Interviewer: The target is an MBL fold metallo-hydrolase from the Terrabacteria group, possibly one domain of it: MELRYFGHAMFGLSVSGTTIVVDPFNDDIGYPKPEVSADAVVITHEHFDHSNVGLVGGTPRVIRGLAQEGKTWAKLDERVGPVRITGVATYHDDQQGSARGKNTVLILEAEGLRVVHLGDLGHLLSDEQARAIGRVDVLIIPVGGYYTIGPAEADTVIAQLKPRVVIPMHFKTEVNASWPIGTLDDYLTGKTGVKPMRPSVTLAVAALPAAMEYWPLV

The starting minibinder is: QMSRSQILFFMFYRLDELRSAFWAEIERMEARGNTREAARMERRMERLYDELRRMLEQLREEFRRQQ

A model of the two together, with the target as the first chain:
Amino acid sequence: MELRYFGHAMFGLSVSGTTIVVDPFNDDIGYPKPEVSADAVVITHEHFDHSNVGLVGGTPRVIRGLAQEGKTWAKLDERVGPVRITGVATYHDDQQGSARGKNTVLILEAEGLRVVHLGDLGHLLSDEQARAIGRVDVLIIPVGGYYTIGPAEADTVIAQLKPRVVIPMHFKTEVNASWPIGTLDDYLTGKTGVKPMRPSVTLAVAALPAAMEYWPLV
Amino acid sequence: QMSRSQILFFMFYRLDELRSAFWAEIERMEARGNTREAARMERRMERLYDELRRMLEQLREEFRRQQ
């Protein structure tokens, strides 16, 4: 399968001719407008910088992690071609949603791989949430802080989930320079196992690293 | 330093944060057994949210036309 990072929290997953886009950003966010079509768009929460279905070409099926415009969690167990999509209920803050609302952790499973997109997770996982997420081969995790978990919290969540691959997202770049969030370099400083990557990568069970690695898709 | 687009982004974000805070209060009212009042208050809040969101979208569109 192929995983591609478009910026912010937007990812593309392509499996045997099926394409899924997660959390398409708003038209005016400042990142290049991607030319991408999909069979489905999957959305962790309803904030406008994560839910812009119109950015994605084709006639994608829309799969929402939250119901009632973000008021409640959806019960996700969906299939799009060879991909199974499930969710785990979380919050976009550490105040049980009262500041920034709800968030659904997405589990995308295909080809023996579990790719987990944490969305805008705002808190450390409970033991129950970590168990519900289960085995993580590839973890897509926010590291910017302020609106989401920050660097120290991200390291704790990584220790809870024990992924083979970590893909940071939701960090400061030149595009969002005024945002009160941290940079990718600040997060990766001092890490071992950082592998230089392109914006897209081929994933296979046989090619997963033996020891955990950080794959910045920039 | 914030551009007009960045100001609008934060205004939309603030509006959604206020909606989340109100839903949390509605849940607390429901937990206390105030179900009818919670439903009435939610309908009033949702009408206000819809109106404010439309105004922000109009302003955002106006800024696009001027660029």
């Amino acid at each position: 399968m192929e995983l591609r990072y478009f910026g912010h929290a937007m990812f593309g997953l392509s499996v045997s001719g099926t394409t899924i886009v997660v959390d398409p950003f708003n038209d005016d966010i400042g990142y290049p407008k991607p030319e991408v079509s999909a069979d489905a768009v999957v959305i962790t929460h309803e904030h406008f910088d994560h839910s812009n279905v119109g950015l994605v070409g084709g006639t994608p099926r829309v799969i929402r992690g939250l119901a009632q415009e973000g008021k409640t969690w959806a019960k996700l167990d969906e299939r799009v071609g060879p991909v199974r999509i499930t969710g785990v209920a979380t919050y976009h803050d550490d105040q049980q949603g009262s500041a920034r609302g709800k968030n659904t952790v997405l589990i995308l499973e295909a080809e023996g791989l579990r790719v987990v997109h944490l969305g805008d997770l705002g808190h450390l996982l409970s033991d129950e949430q970590a168990r519900a997420i289960g085995r993580v081969d590839v973890l897509i995790i926010p590291v910017g802080g302020y609106y989401t978990i920050g660097p120290a919290e991200a390291d704790t969540v990584i220790a809870q989930l024990k992924p083979r691959v970590v893909i940071p997202m939701h960090f400061k770049t030149e595009v969002n320079a005024s945002w009160p969030i941290g940079t990718l370099d600040d997060y990766l400083t001092g890490k071992t196992g950082v592998k230089p990557m392109r914006p897209s990568v081929t994933l296979a069970v046989a090619a997963l690293p033996a020891a955990m690695e950080y794959w910045p898709l920039v | 330093q914030m551009s007009r687009s960045q100001i609008l982004f934060f205004m939309f974000y603030r509006l959604d944060e206020l909606r989340s805070a109100f839903w949390a209060e509605i849940e607390r009212m429901e937990a206390r057994g105030n179900t009818r009042e919670a439903a009435r208050m939610e309908r009033r809040m949702e009408r206000l949210y819809d109106e404010l969101r439309r105004m922000l979208e109009q302003l955002r569109e106006e800024f696009r036309r001027q660029q």

Where do they meet?

Designer: Mostly on the target's loops. The binder's first helix lays F9, F10, F12 and Y13 against a largely aromatic patch formed by target H47, F48, Y147 and W179. Further along, it meets charged target residues E69, K71, R100 and K102, while the second helix reaches target D28 and K71. All structures and binding effects here are computed, not measured.

Interviewer: Does S20A+W23Y improve or worsen binding?

Designer: It is predicted to worsen it. Both sit on the first helix. Alanine lacks the hydroxyl of S20, and the hydrogen bond to the target's G101 backbone disappears. The smaller ring at 23 keeps target K71 but loses G70, and binder Y13 drops its hydrogen bond to target H92. Either mutation could be responsible.

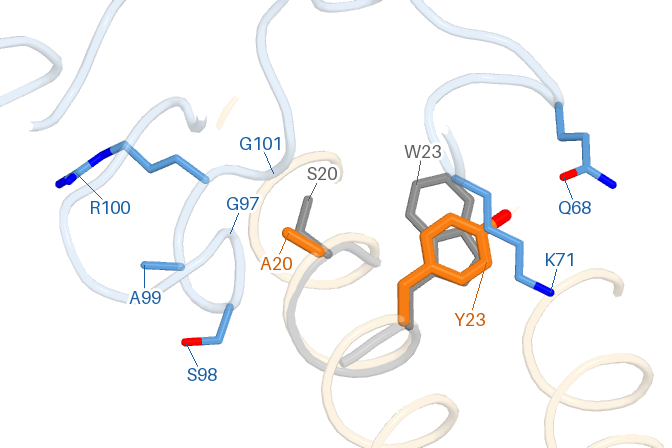
S20A+W23Y near target K71, R100 and G101, with old side chains gray, new ones orange and target residues blue. Dashes in these pictures mark polar contacts in a single prediction; a bond that most other predictions lack is treated as absent in the text.

Interviewer: Does E27Y+E42A reduce the binder's hold?

Designer: Yes, the predicted hold is greatly reduced. Binder E27 on the first helix and E42 on the second form salt bridges with target K102 and K71, respectively. The mutant removes both negative charges and cannot be placed with confidence, so there are no new contacts to interpret.

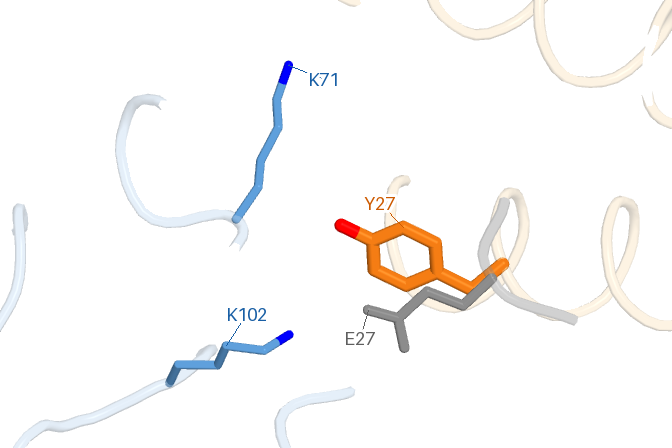
E27Y with target K71 and K102.

Interviewer: Is the S20D+M55A mutant a poorer binder than the working design?

Designer: No, it is predicted to be better, and becomes the working design. D20 trades serine's hydrogen bond for one to target H47, while resting against R100 and G101. A short acid plausibly suits this spot between a histidine and an arginine. Binder D16 and W23 also gain hydrogen bonds to the backbone of target F48 and E69. Position 55 has no lasting target contact either way, so D20 is the likelier cause, though it isn't isolated.

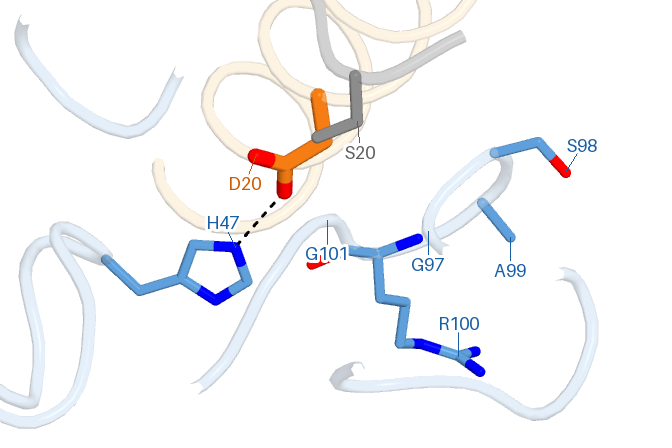
S20D with target H47, R100 and G101.

Interviewer: Does E17K+E42F favor binding or disfavor it?

Designer: It strongly disfavors it in the prediction, and no reliable pose emerges. A positive lysine replaces the first-helix acid paired with target R100, and phenylalanine cannot pair with target K71. Both mutants lacking E42 fare badly, which suggests its bridge matters, although each removes another acid too.

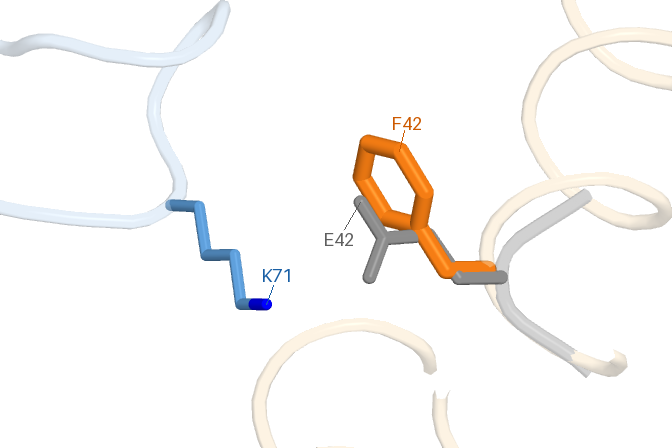
E42F near target K71, with the mutant laid onto the earlier design's pose.

Interviewer: After E17D+A21K, does the binder attach better?

Designer: No, the model has it attaching about as before, so neither is kept. The shorter D17 loses the bridge to target R100 and only grazes A99. One turn along, K21 reaches the target's A99 backbone with a hydrogen bond, where alanine merely brushed S98. Binder R64 gains a bridge to target D27, while binder Q6 and F10 lose target S178 and W179. Gains and losses may cancel.

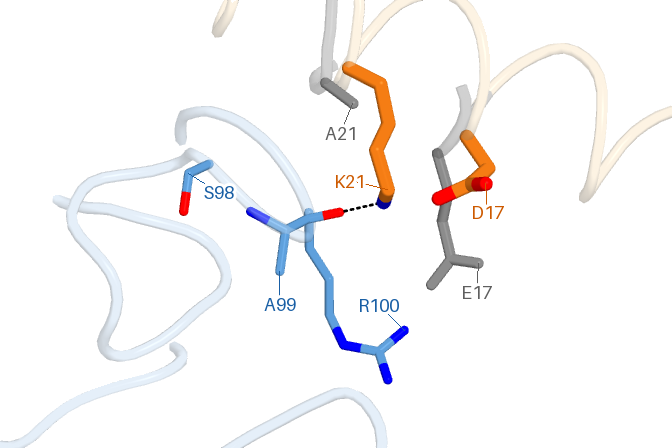
E17D+A21K with target S98, A99 and R100.

Interviewer: Does E17R+A21N improve or worsen binding?

Designer: Neither; the prediction looks neutral, and the working design stays. R17 gives up target R100 and hydrogen-bonds to H47, while N21, like alanine, only skims target S98. Binder R64 again pairs with target D27. The bridge from position 17 seems dispensable when other contacts arise.

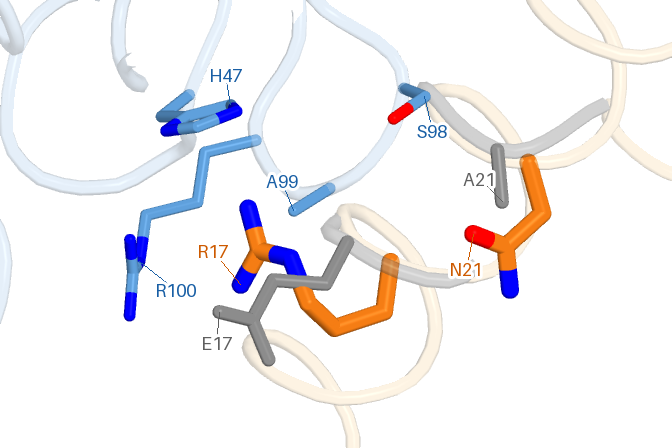
E17R+A21N with target H47, S98 and R100.

Interviewer: Does R19K+W23K weaken the hold?

Designer: Yes, the computed hold is much weaker. K19, on the first helix, retains the salt bridge to target E69 but loses arginine's packing there. K23 makes only glancing contact with target Q68 through K71, whereas tryptophan lies against K71 and hydrogen-bonds to the E69 backbone. A flexible, positive chain is probably a poor substitute for a broad ring beside a lysine.

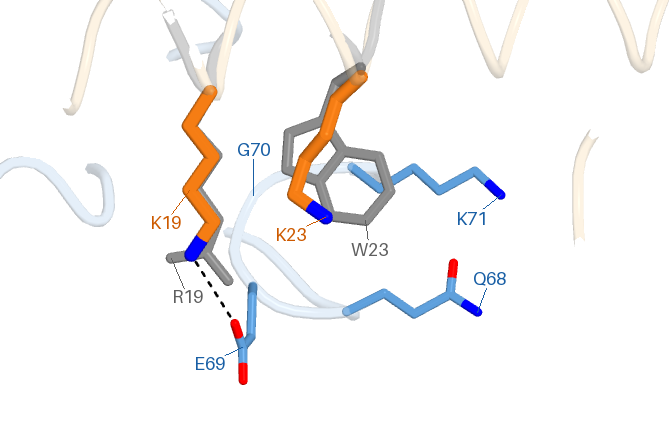
R19K+W23K with target Q68, E69, G70 and K71.

Interviewer: Is S5R+Q6D a poorer binder than the working design?

Designer: No, it is a better one by prediction, and both mutations carry forward. Near the start of the first helix, S5 has no consistent target contact. The much longer arginine reaches target D28 and G30 and hydrogen-bonds to the V175 backbone. D6 preserves glutamine's hydrogen bond to target S178. The added reach at 5 is the apparent gain, but the two come together.

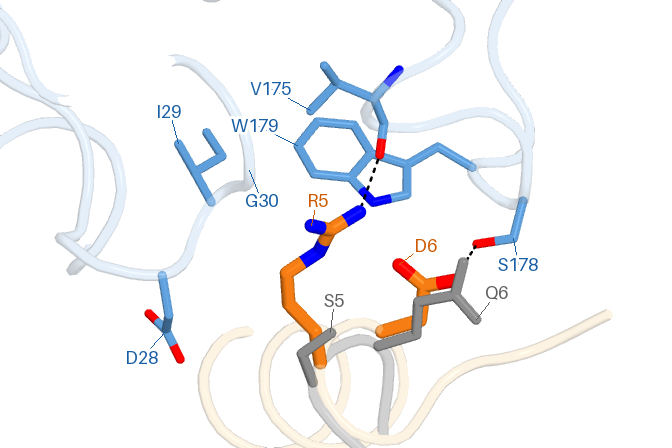
S5R+Q6D with target D28, G30, V175 and S178.

Interviewer: Does D20I+R28N favor binding or disfavor it?

Designer: The model strongly disfavors it. I20 packs against target S98, R100 and G101, but a hydrocarbon side chain cannot hydrogen-bond to H47. Binder D16 and W23 lose their bonds to the target backbone as well. Binder R28, further along the first helix, gives up only a faint contact with target S98, so the lost polar network is the likelier explanation.

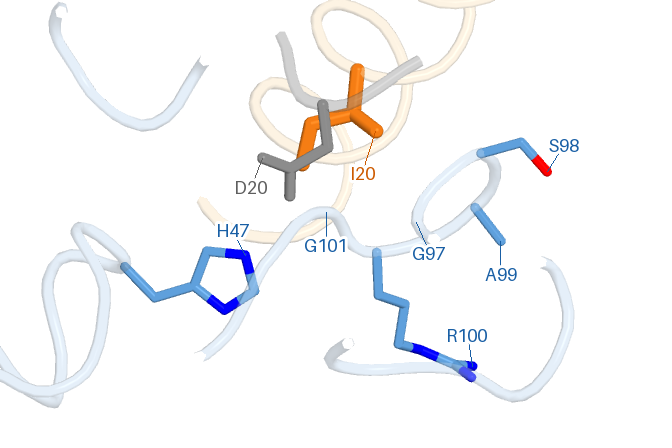
D20I with target H47, S98, R100 and G101.

Interviewer: With D6H+R19Q, does the binder attach better?

Designer: No, it is expected to attach less well. H6 keeps the hydrogen bond to target S178 and adds packing there. Uncharged Q19, however, loses the salt bridge to target E69, and binder F10 slips off target W179. The missing charge pair is a plausible cause.

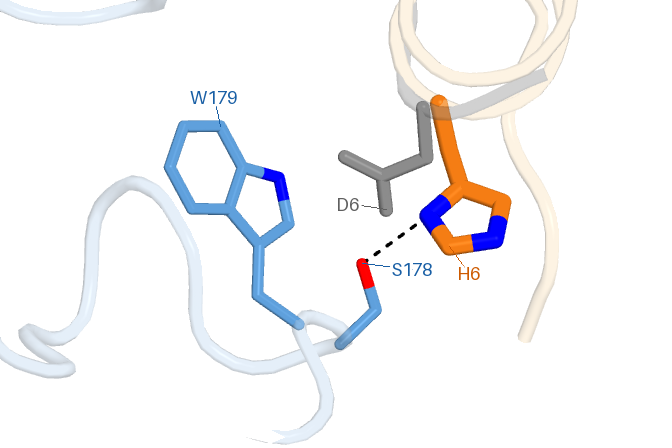
D6H with target S178 and W179.

Interviewer: Does Y13K+Q66S improve or worsen binding?

Designer: Neither, by prediction, so it isn't adopted. Y13 packs on target H47, F48 and Y147 and hydrogen-bonds to H92. Lysine keeps Y147, hydrogen-bonds to H47 and forms a salt bridge with target D49, apparently making up for the ring with polar contacts. Position 66, at the end of the second helix, stays clear of the target.

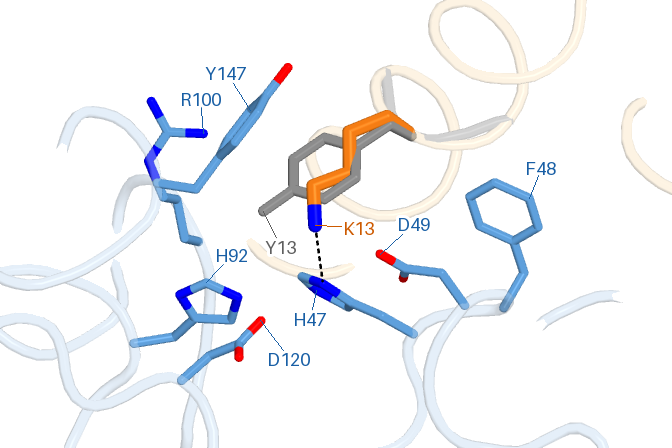
Y13K with target H47, D49, H92 and Y147.

Interviewer: Does F9M+W23E loosen the hold?

Designer: Yes, the modelled hold is far looser. M9 keeps target F48 and W179 and exchanges D49 for I29, but offers no flat ring to this aromatic patch. E23 loses the bond to the target's E69 backbone and hardly meets K71, despite their opposite charges. Shape seems to matter more than charge at 23, though two rings go at once.

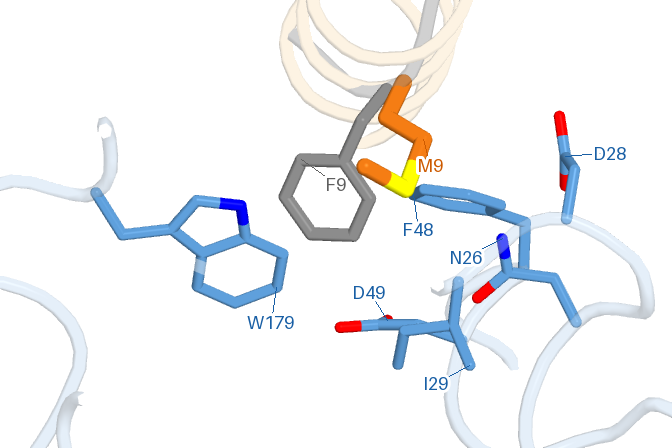
F9M with target I29, F48, D49 and W179.

Interviewer: Is I7Q+F63W a poorer binder than the working design?

Designer: No, it is computed to be better, and takes over as the working design. Late in the second helix, F63 makes no steady contact, but the larger tryptophan packs on target D28. Neighboring binder R64 gains a salt bridge to that same aspartate, and binder F9 adds target N26. Position 7 doesn't engage the target before or after, so the new contacts around D28 probably explain the gain.

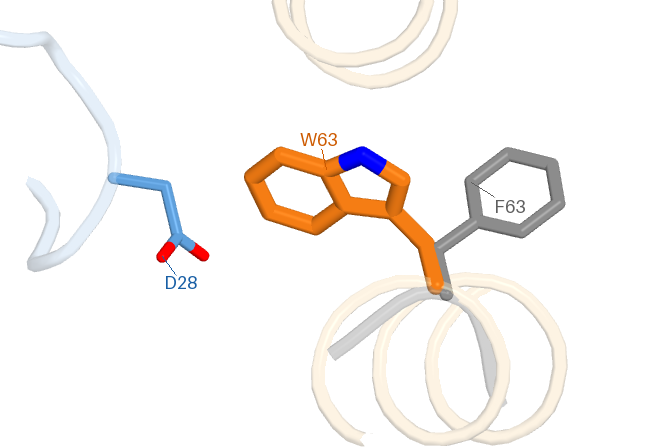
F63W with target D28.

Interviewer: Does F9L+D20E favor binding or disfavor it?

Designer: It is predicted to disfavor it heavily. F9 touches target N26, F48, D49 and W179, while leucine keeps only F48. E20 has aspartate's charge but is one carbon longer, and loses the hydrogen bond to target H47. The backbone bonds made by binder D16 and W23 go too. Fit appears to count at both positions, though their effects can't be separated.

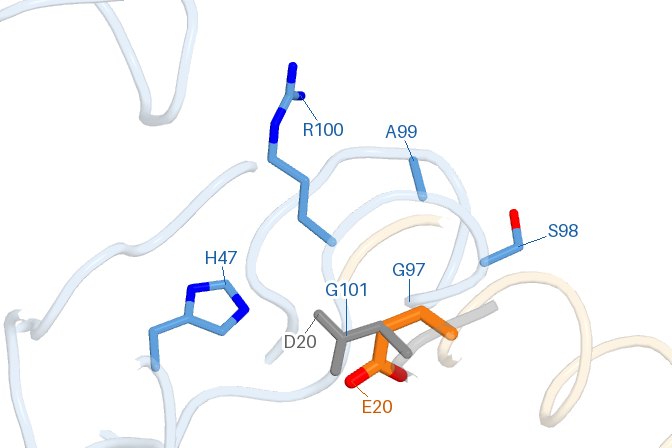
D20E with target H47, R100 and G101.

Interviewer: After W23Y+R64E, does the binder attach better?

Designer: No, less well in the model. Y23 packs on target G70 and K71, and its hydrogen bond goes to the Q68 backbone instead of E69. E64 replaces the salt bridge to target D28 with two negative charges close together, and binder W63 loses its contact there. Repulsion is a likely contributor, although tyrosine at 23 also appears in an earlier mutant predicted to be weaker.

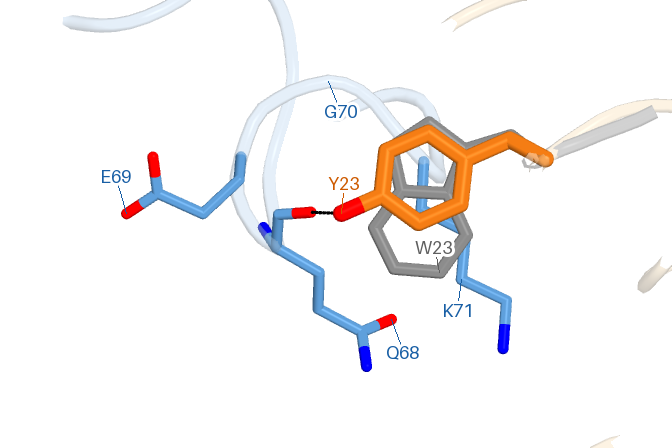
W23Y with target Q68, E69, G70 and K71.

Interviewer: Does F10L+D16H improve or worsen binding?

Designer: It worsens predicted binding. F10 lies against target Y147, W179 and P180, whereas leucine just grazes Y147. In the middle of the first helix, H16 keeps contact with target H47 and the bond to the F48 backbone, and removes a negative charge near target D49. That looks harmless, so I suspect the lost ring, along with binder F9 and W23 losing contacts with target N26 and E69.

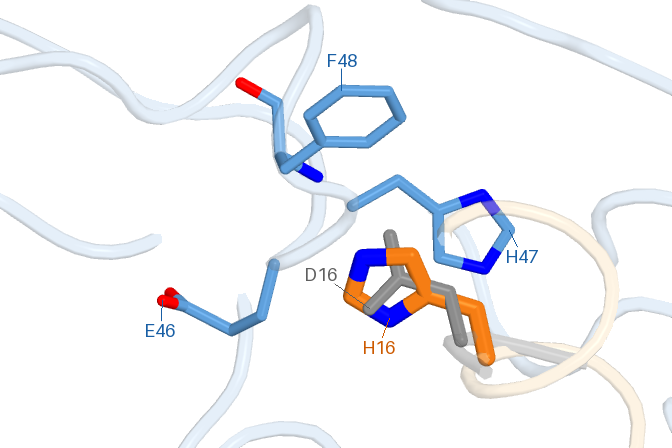
D16H with target E46, H47 and F48.

Interviewer: Does F10Y+Y13W reduce the hold?

Designer: Yes, the expected hold is reduced. Y10 adds only a hydroxyl, yet has no stable target contact. The bulkier W13 keeps target Y147 and exchanges H47 for W179, which F10 touches in the working design. Binder W63 also loses target D28. The two enlarged rings may compete for space.

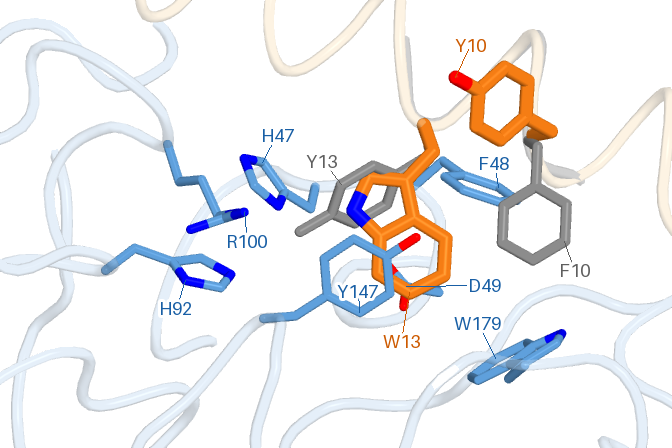
F10Y+Y13W with target H47, Y147 and W179.

Interviewer: Is E17D+I26W a poorer binder than the working design?

Designer: Yes, poorer by prediction, so it isn't kept. Here D17 retains the bridge to target R100. On the same helix, W26 packs on target K71, which isoleucine scarcely reaches, but binder E30 loses its salt bridge to that lysine. Tryptophan may be displacing a more useful partner.

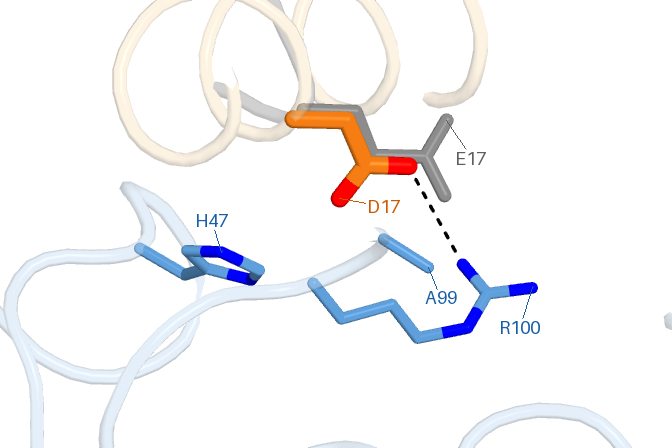
E17D with target H47, A99 and R100.

Interviewer: Which design comes out best?

Designer: The one carrying S5R+Q6D+I7Q+S20D+M55A+F63W. It is predicted to bind far better than the start, with a confidently modelled interface. Its sequence is: QMSRRDQLFFMFYRLDELRDAFWAEIERMEARGNTREAARMERRMERLYDELRRALEQLREEWRRQQ

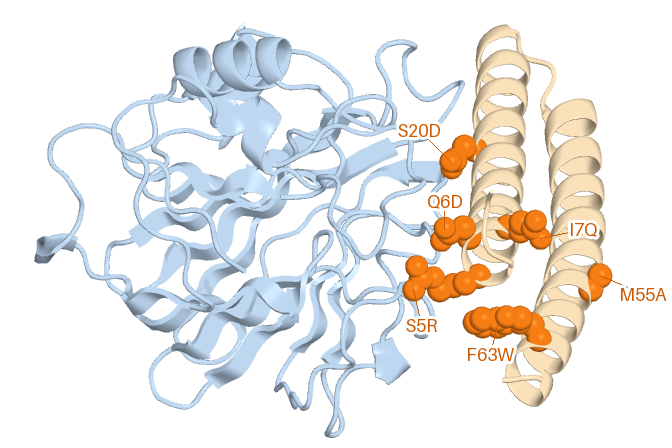
The whole final complex, with the target pale blue, the binder pale orange and side chains that differ from the start as orange spheres.

Interviewer: What does this target want from a binder?

Designer: The mutations come in pairs, so single-position preferences are inferences. The predictions favor phenylalanines at binder 9 and 10 against the aromatic patch around target F48, Y147 and W179, a short acid at 20 for target H47, and tryptophan at 23 against target K71. They favor a long arginine at 5, a hydrogen-bonding side chain at 6 for target S178, and W63 with R64 at target D28.

They also favor complementary charges: binder R19 for target E69, binder E27 for target K102, and binder E30 and E42 for target K71. Positions 13, 17 and 21 look more tolerant. They argue against replacing the rings at 9, 10 and 23, lengthening or neutralizing D20, putting an acid at 64, and stripping away the acids that face the target's lysines.